# Reshaping a nanobody for a Jeotgalibacillus phosphatase-domain protein

The starting design is a 120-residue nanobody with no well-defined position on its target, a PPM-type phosphatase domain-containing protein from Jeotgalibacillus. All structures and binding outcomes here are computed predictions, with no laboratory measurement behind them.

Target, possibly one domain of the full protein: MKKGIKLDILRIPTDFGTVVVYTDGFTDKGSKGKVFAELNGFSAFAVGHHRKRTIIRAITQLHQKLSLSQDFSQ

Starting nanobody: EVQLVESGGGLVQPGGSLRLSCAASGFYVLFISMSWVRQAPGKGLEWIGRISTSGSTNYNPSLKSLVTISRDNSKNTLYLQMNSLRAEDTATYYCATSIGGGGGVGGKYWGQGTTVTVSS

Computed backbone of the complex, before any changes:
């Protein structure tokens, strides 16, 4: 994999902890992009044309997995 | 970089109303519980209330009838509506990230505050 491709990394605080978010794409207004979000061994993936909305969707999916994991543990 | 910026403070007459804003960046208010806290001159921190990620609110019982917390997820902004203001409501008002579901003044990230003066 080529060093310097536009894989942005964000650390976003949440009630479940700090989510590490990776984005690829979204280079022009409305262009397609991909988001990968991870926390505590769980991950989620989303694709979209609006960077902020796609990040929110990925974190939402991740939190759903985290919430289900907590329910089984209790 | 996480940042919280309060605004909307100022001088208000007793009985008046005021809405404070807290603009967040570096995270989304949708995914973290947020609180309003105040500190009157020469006094300790007083918890006002909390809004959870689901939008559910909890308030300090002594302030519940006077305050309303809301948020606008699209603007990534938290609000505090205050009504029937009294001289004892003079304080610096802070927004902060919350710890857990209980009432409390703990939190990792805080704004610098906005000052409200109720002149009687």
């Amino acid at each position: 994999m080529k060093k310097g491709i536009k894989l942005d990394i964000l650390r976003i605080p949440t009630d479940f902890g700090t989510v590490v978010v990776y984005t690829d794409g979204f280079t022009d207004k409305g262009s397609k992009g991909k988001v990968f979000a991870e926390l505590n061994g769980f991950s989620a993936f989303a694709v979209g044309h609006h960077r902020k909305r796609t990040i929110i969707r990925a974190i939402t999916q991740l939190h759903q997995k985290l919430s289900l994991s907590q329910d089984f543990s209790q | 970089e996480v940042q919280l910026v309060e605004s909307g403070g100022g001088l208000v007459q007793p009985g008046g109303s005021l809405r404070l804003s807290c603009a967040a960046s570096g995270f989304y208010v949708l995914f973290i519980s947020m609180s309003w806290v105040r500190q009157a001159p020469g006094k300790g921190l007083e918890w006002i209330g909390r809004i959870s990620t689901s939008g559910s609110t909890n308030y300090n019982p002594s302030l519940k009838s006077l305050v309303t917390i809301s948020r606008d997820n699209s603007k990534n902004t938290l609000y505090l509506q205050m009504n029937s203001l009294r001289a004892e409501d003079t304080a610096t008002y802070y927004c902060a990230t919350s710890i857990g579901g209980g009432g409390g003044v703990g939190g990792k990230y805080w704004g610098q505050g906005t000052t409200v003066t109720v002149s009687s």

Residues are numbered sequentially along each chain, not by an antibody scheme. Each step makes replacements in the binding loops (CDR1, CDR2 and CDR3) of the baseline, the best design so far.

## Step 1: G26->L/L30->Y/R50->K/T53->K

In silico, G26->L/L30->Y/R50->K/T53->K should lower affinity for the target. CDR1 gains bulk and loses a flexible glycine, while CDR2 receives two lysines. Neither design has a dependable pose, so contacts cannot explain the decline, and the starting design remains the baseline.

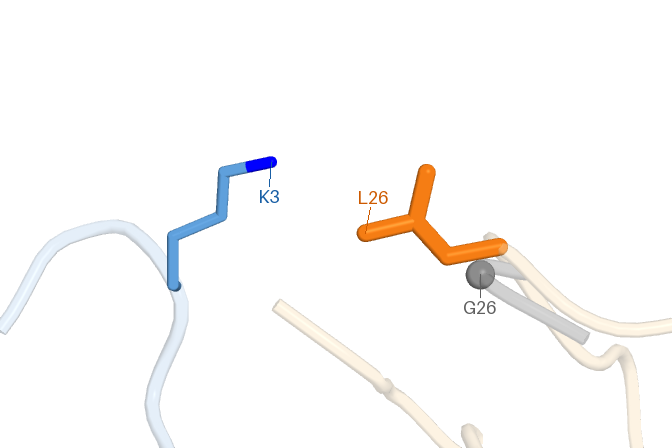
G26->L near target K3, overlaid on the variant's pose, with the old side chain gray, the new one orange and target residues blue. Throughout, dashed lines are the polar contacts of just the one model drawn; the description keeps to bonds found in a majority of the models.

## Step 2: F31->H

Predicted binding deteriorates after F31->H. Histidine keeps a ring at this CDR1 position but is smaller and more polar. The lost hydrophobic character may matter, though there is no reliable interface to check this against. F31 stays.

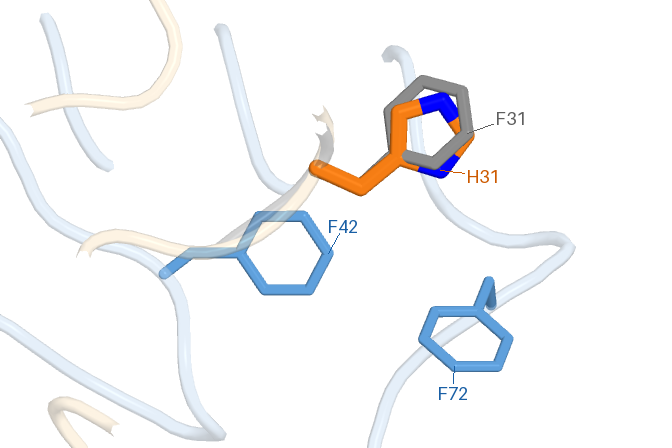
F31->H with target F42 and F72, overlaid on the variant's pose.

## Step 3: T53->V

Introduced into the baseline, T53->V produces a loss in modelled binding. Valine nearly matches threonine in shape, with a methyl in place of the hydroxyl. This CDR2 replacement leaves the nanobody's position unresolved and is dropped.

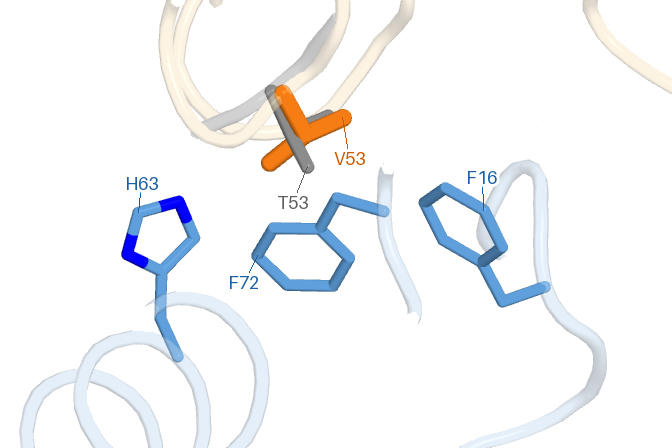
T53->V with target F16, H63 and F72, overlaid on the variant's pose.

## Step 4: Y28->E/S33->G/T53->L

By computation, Y28->E/S33->G/T53->L should weaken affinity. CDR1 trades an aromatic ring for a negative charge and gains flexibility, while CDR2 becomes more hydrophobic. No clear binding mode emerges to explain the result, and the baseline stands.

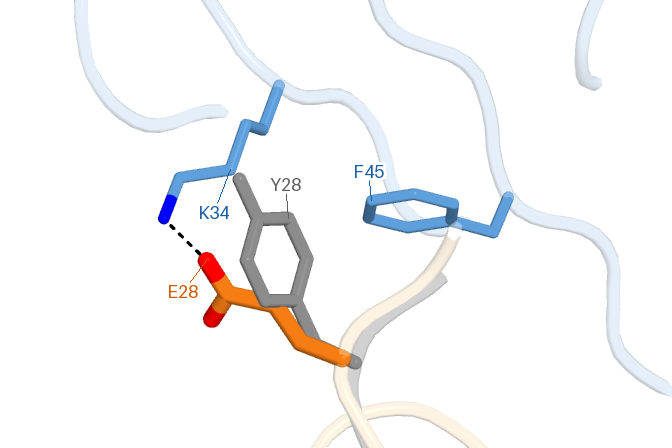
Y28->E with target K34 and F45, overlaid on the variant's pose.

## Step 5: F27->M/Y28->W/F31->T

Modelled binding worsens after F27->M/Y28->W/F31->T. Three CDR1 aromatics become a flexible chain, a larger ring system and a small polar residue. The placement is still too uncertain to interpret, and none is kept.

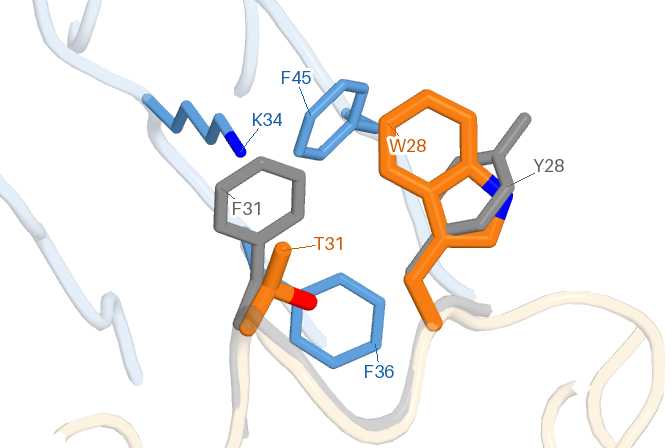
F31->T/Y28->W with target K34, F36 and F45, overlaid on the variant's pose.

## Step 6: Y28->F/F31->L/T53->V/I99->G

Added to the baseline, Y28->F/F31->L/T53->V/I99->G produces a gain in predicted binding, and all four replacements carry forward. The nanobody now adopts a definite pose.

In CDR1, F28 lies against a hydrophobic patch formed by target I12, V19, I55, I56 and I59. Binder L31 fits among target T14, I59 and H63, and its backbone hydrogen-bonds to the backbone of target D15. In CDR2, V53 meets target D15, F16 and F72, with a backbone hydrogen bond to target H63. G99, in CDR3, makes no lasting contact.

Covering nonpolar surface plausibly drives the gain, but no single replacement can take the credit. T53->V was unfavorable alone, so any benefit from it appears to depend on the accompanying changes.

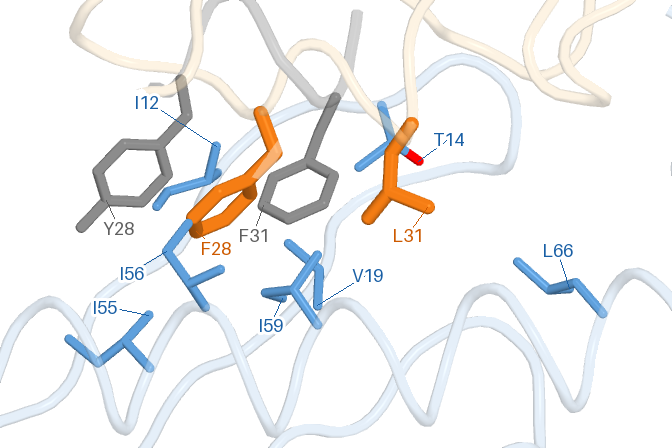
F31->L/Y28->F with target I12, T14, V19, I55, I56, I59 and L66.

## Step 7: F28->Y/S33->T/S52->H

In silico, F28->Y/S33->T/S52->H should raise affinity, and this becomes the baseline. The restored Y28 keeps target I12, I55, I56 and I59 but gives up V19. Binder T33 retains serine's backbone hydrogen bond to target D15 and adds a side-chain one, perhaps because its methyl helps orient the hydroxyl.

H52, like the serine before it, has no persistent partner, and binder I32 shifts its packing from target D15 to P13. The new hydrogen bond is an appealing explanation, though this step does not isolate it.

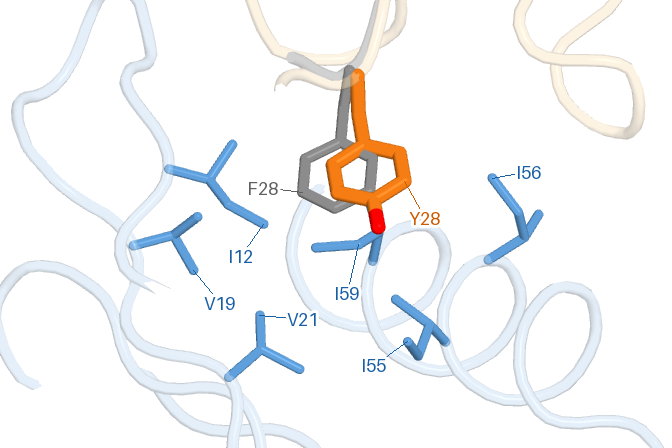
F28->Y with target I12, V19, V21, I55, I56 and I59.

## Step 8: F27->W/L31->Q/V53->L/S54->V

Predicted binding deteriorates sharply after F27->W/L31->Q/V53->L/S54->V, and the defined pose disappears. Glutamine puts a polar amide where binder L31 met target I59, while both CDR2 replacements add bulk near target F72. Binder F27 had only grazed target I12 and P13. Polarity, crowding or both could be responsible, and the set is discarded.

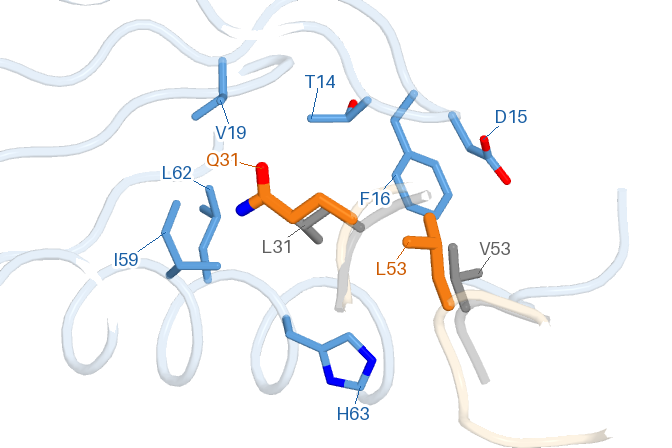
L31->Q/V53->L on the baseline's pose, with target T14, D15, F16, I59 and H63.

## Step 9: L31->Y

On its own, L31->Y produces a large loss in computed binding. Leucine sat among target T14, I59 and H63, whereas the tyrosine variant has no settled position. The long ring probably fits this space poorly, which could also disturb the backbone bond to target D15. L31 stays.

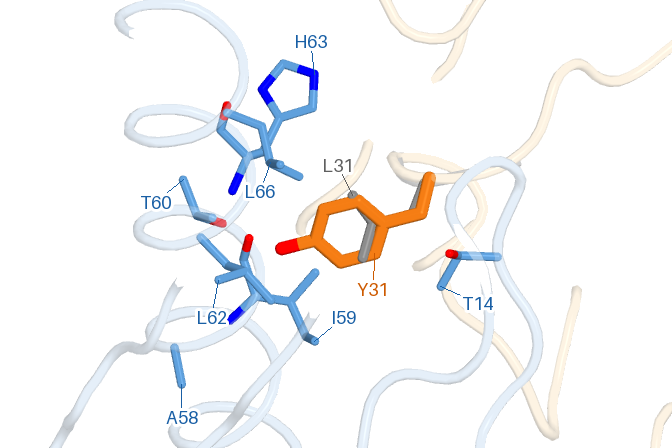
L31->Y on the baseline's pose, with target T14, I59, L62, H63 and L66.

## Step 10: L30->T

In silico, L30->T should lower affinity greatly. Binder L30 rests on T60 and H63 of the target helix, and with threonine the pose becomes uncertain. A shorter, more polar side chain likely cannot cover the same surface, so leucine is retained.

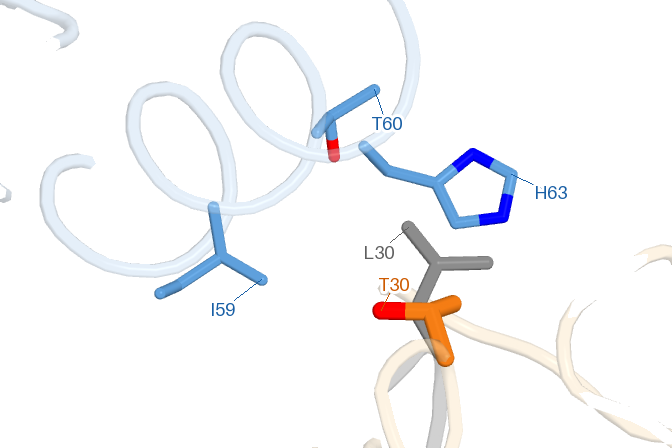
L30->T on the baseline's pose, with target I59, T60 and H63.

## Step 11: V53->K

Modelled binding falls steeply after V53->K. Although target D15 offers a nearby negative charge, valine also touches the rings of target F16 and F72, probably a poor setting for a long, charged chain. The variant has no reliable placement and is set aside.

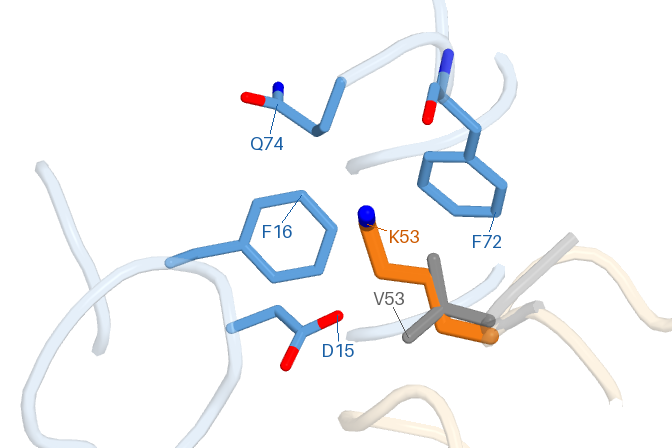
V53->K on the baseline's pose, with target D15, F16, F72 and Q74.

## Step 12: T33->Y/V53->I/S54->W/G103->I

Introduced together, T33->Y/V53->I/S54->W/G103->I produce a large predicted loss in binding. Every residue grows: tyrosine removes the threonine hydroxyl bonded to target D15, CDR2 swells beside target F72, and isoleucine replaces a CDR3 glycine that skimmed target T14. Crowding may be why the pose is lost. The baseline is unchanged.

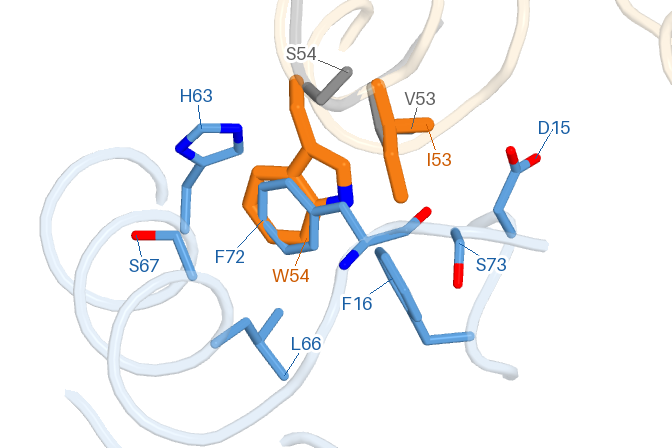
V53->I/S54->W on the baseline's pose, with target D15, F16, H63, S67 and F72.

## Step 13: V53->T

By computation, V53->T should sharply reduce affinity, so valine stays. Side-chain size hardly changes, yet the pose is no longer dependable. This suggests that, once the nanobody sits here, target F16 and F72 favor a methyl over a hydroxyl. The preference ran the other way in step 3, before this interface had formed.

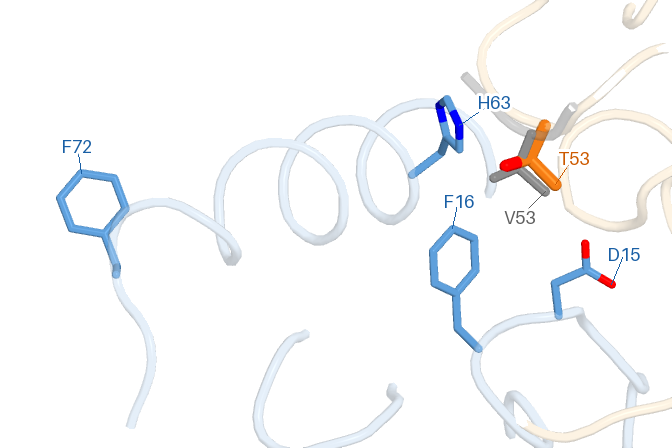
V53->T with target D15, F16, H63 and F72.

## Step 14: S54->M

Predicted binding becomes much weaker after S54->M. The small serine lies against target F72, and although methionine often pairs well with aromatic rings, the variant finds no clear pose. This CDR2 position may need a compact residue, and S54 is kept.

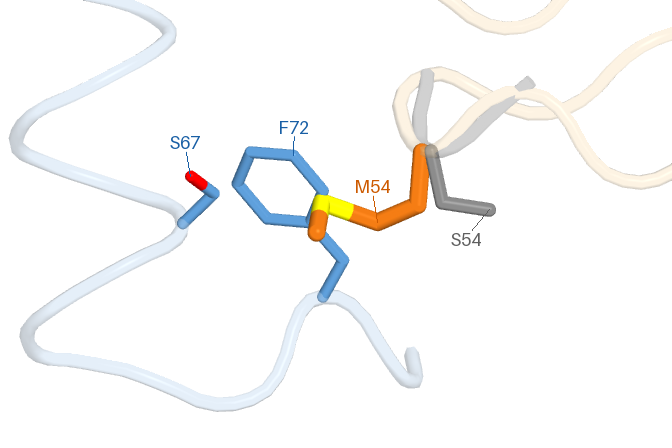
S54->M on the baseline's pose, with target S67 and F72.

## Step 15: Y28->F/L31->F/T33->S/V53->T

Applied to the baseline, Y28->F/L31->F/T33->S/V53->T produces a heavy loss in modelled binding and is rejected. The placement becomes uncertain, although F28 and S33 were both compatible with it in step 6. Suspicion therefore falls on V53->T, already harmful alone in this baseline, and on a ring replacing binder L31 beside target I59.

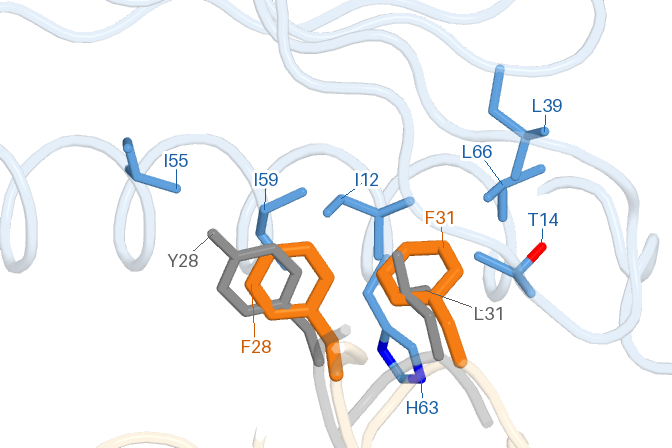
L31->F/Y28->F with target I12, T14, I55, I59 and H63.

## Step 16: L30->K/I32->V/G102->N

In silico, L30->K/I32->V/G102->N should cut affinity severely. Lysine brings charge to leucine's place on target T60 and H63, valine shortens a side chain touching target P13 and T14, and asparagine replaces a glycine that brushed target D15 and G17. Losing L30 may suffice to explain the unresolved pose, given step 10. Nothing carries forward.

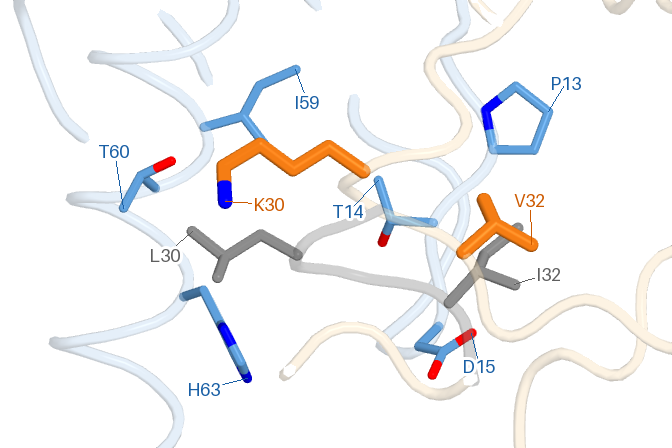
I32->V/L30->K with target P13, T14, D15, I59, T60 and H63.

## Step 17: F27->I

Predicted binding improves greatly after F27->I, which joins the baseline. Phenylalanine made only glancing contact with target I12 and P13, whereas isoleucine packs against P13. Binder Y109, in CDR3, now reaches that proline too, while binder I32 lets go of it.

The smaller, branched side chain seems to let CDR1 and CDR3 close around the proline ring. Fit appears to matter more here than sheer hydrophobic size.

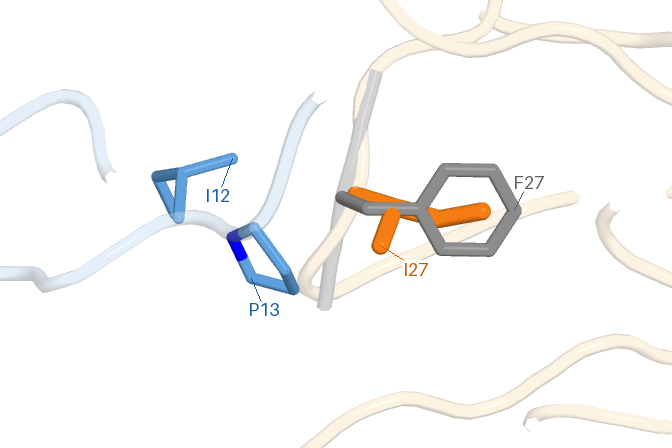
F27->I with target I12 and P13.

## Step 18: I27->L/L30->K/L31->D/S54->K

Introduced into this baseline, I27->L/L30->K/L31->D/S54->K produces a large loss in computed binding and is dropped. Charges replace both leucines on the target helix and the serine beside target F72, and no definite pose survives. The cost of burying those charges is a likely cause. The subtler I27->L, beside target P13, cannot be judged separately.

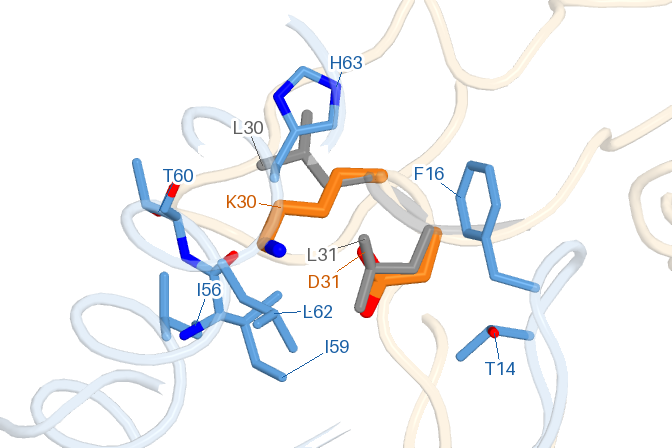
L31->D/L30->K on the baseline's pose, with target T14, I59, T60, L62 and H63.

## Step 19: T33->A/H52->Q/V53->I/S54->Y

In silico, T33->A/H52->Q/V53->I/S54->Y should lower affinity greatly, although the pose stays defined. Alanine keeps the backbone bond to target D15 but loses the side-chain bond. H52 touches target F72 in this baseline, and glutamine does not. Binder I53 retains target F16 and the backbone bond to H63 but loses D15 and F72.

Meanwhile, binder Y54 spreads beyond target F72 to H63, S67 and Q70, hydrogen-bonding to the S67 backbone, and binder I32 picks up target D15. These additions apparently fail to make up for the losses, and the baseline holds.

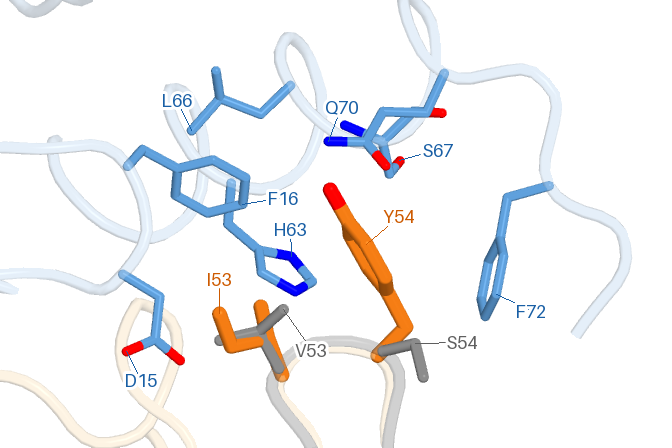
V53->I/S54->Y with target D15, F16, H63, S67, Q70 and F72.

## The final design

The best design is the one from step 17, predicted to bind far better than the start. It carries F27->I/F31->L/S33->T/S52->H/T53->V/I99->G and has a confidently modelled interface.

Final nanobody: EVQLVESGGGLVQPGGSLRLSCAASGIYVLLITMSWVRQAPGKGLEWIGRIHVSGSTNYNPSLKSLVTISRDNSKNTLYLQMNSLRAEDTATYYCATSGGGGGGVGGKYWGQGTTVTVSS

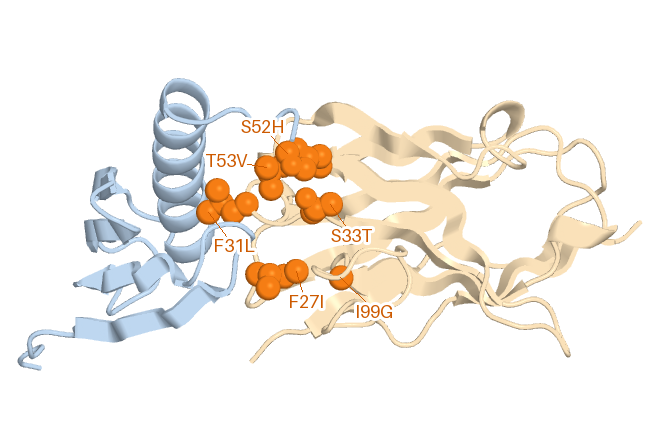
The whole final complex, with the target pale blue, the binder pale orange and side chains that differ from the start as orange spheres.

## What this target wants from a binder

The predictions favor an interface carried by CDR1 and CDR2. In CDR1, that means isoleucine at 27 against target P13, an aromatic ring at 28 on the isoleucine-rich patch, and leucines at 30 and 31 along the target helix. Binder I32 covers target T14, and threonine at 33 offers a hydroxyl to target D15.

In CDR2, they favor a small nonpolar valine at 53 against target F16 and F72, flanked by H52 and a compact S54. Support comes from binder Y109 on target P13 and from framework N73, which hydrogen-bonds to target T60.

In this pose, the predictions disfavor polar or charged residues at binder positions 30, 31 and 53, rings at 31, and added bulk at 54, though some of that evidence comes from combined replacements. They favor closely fitting, moderately sized side chains over larger ones that simply touch more of the target.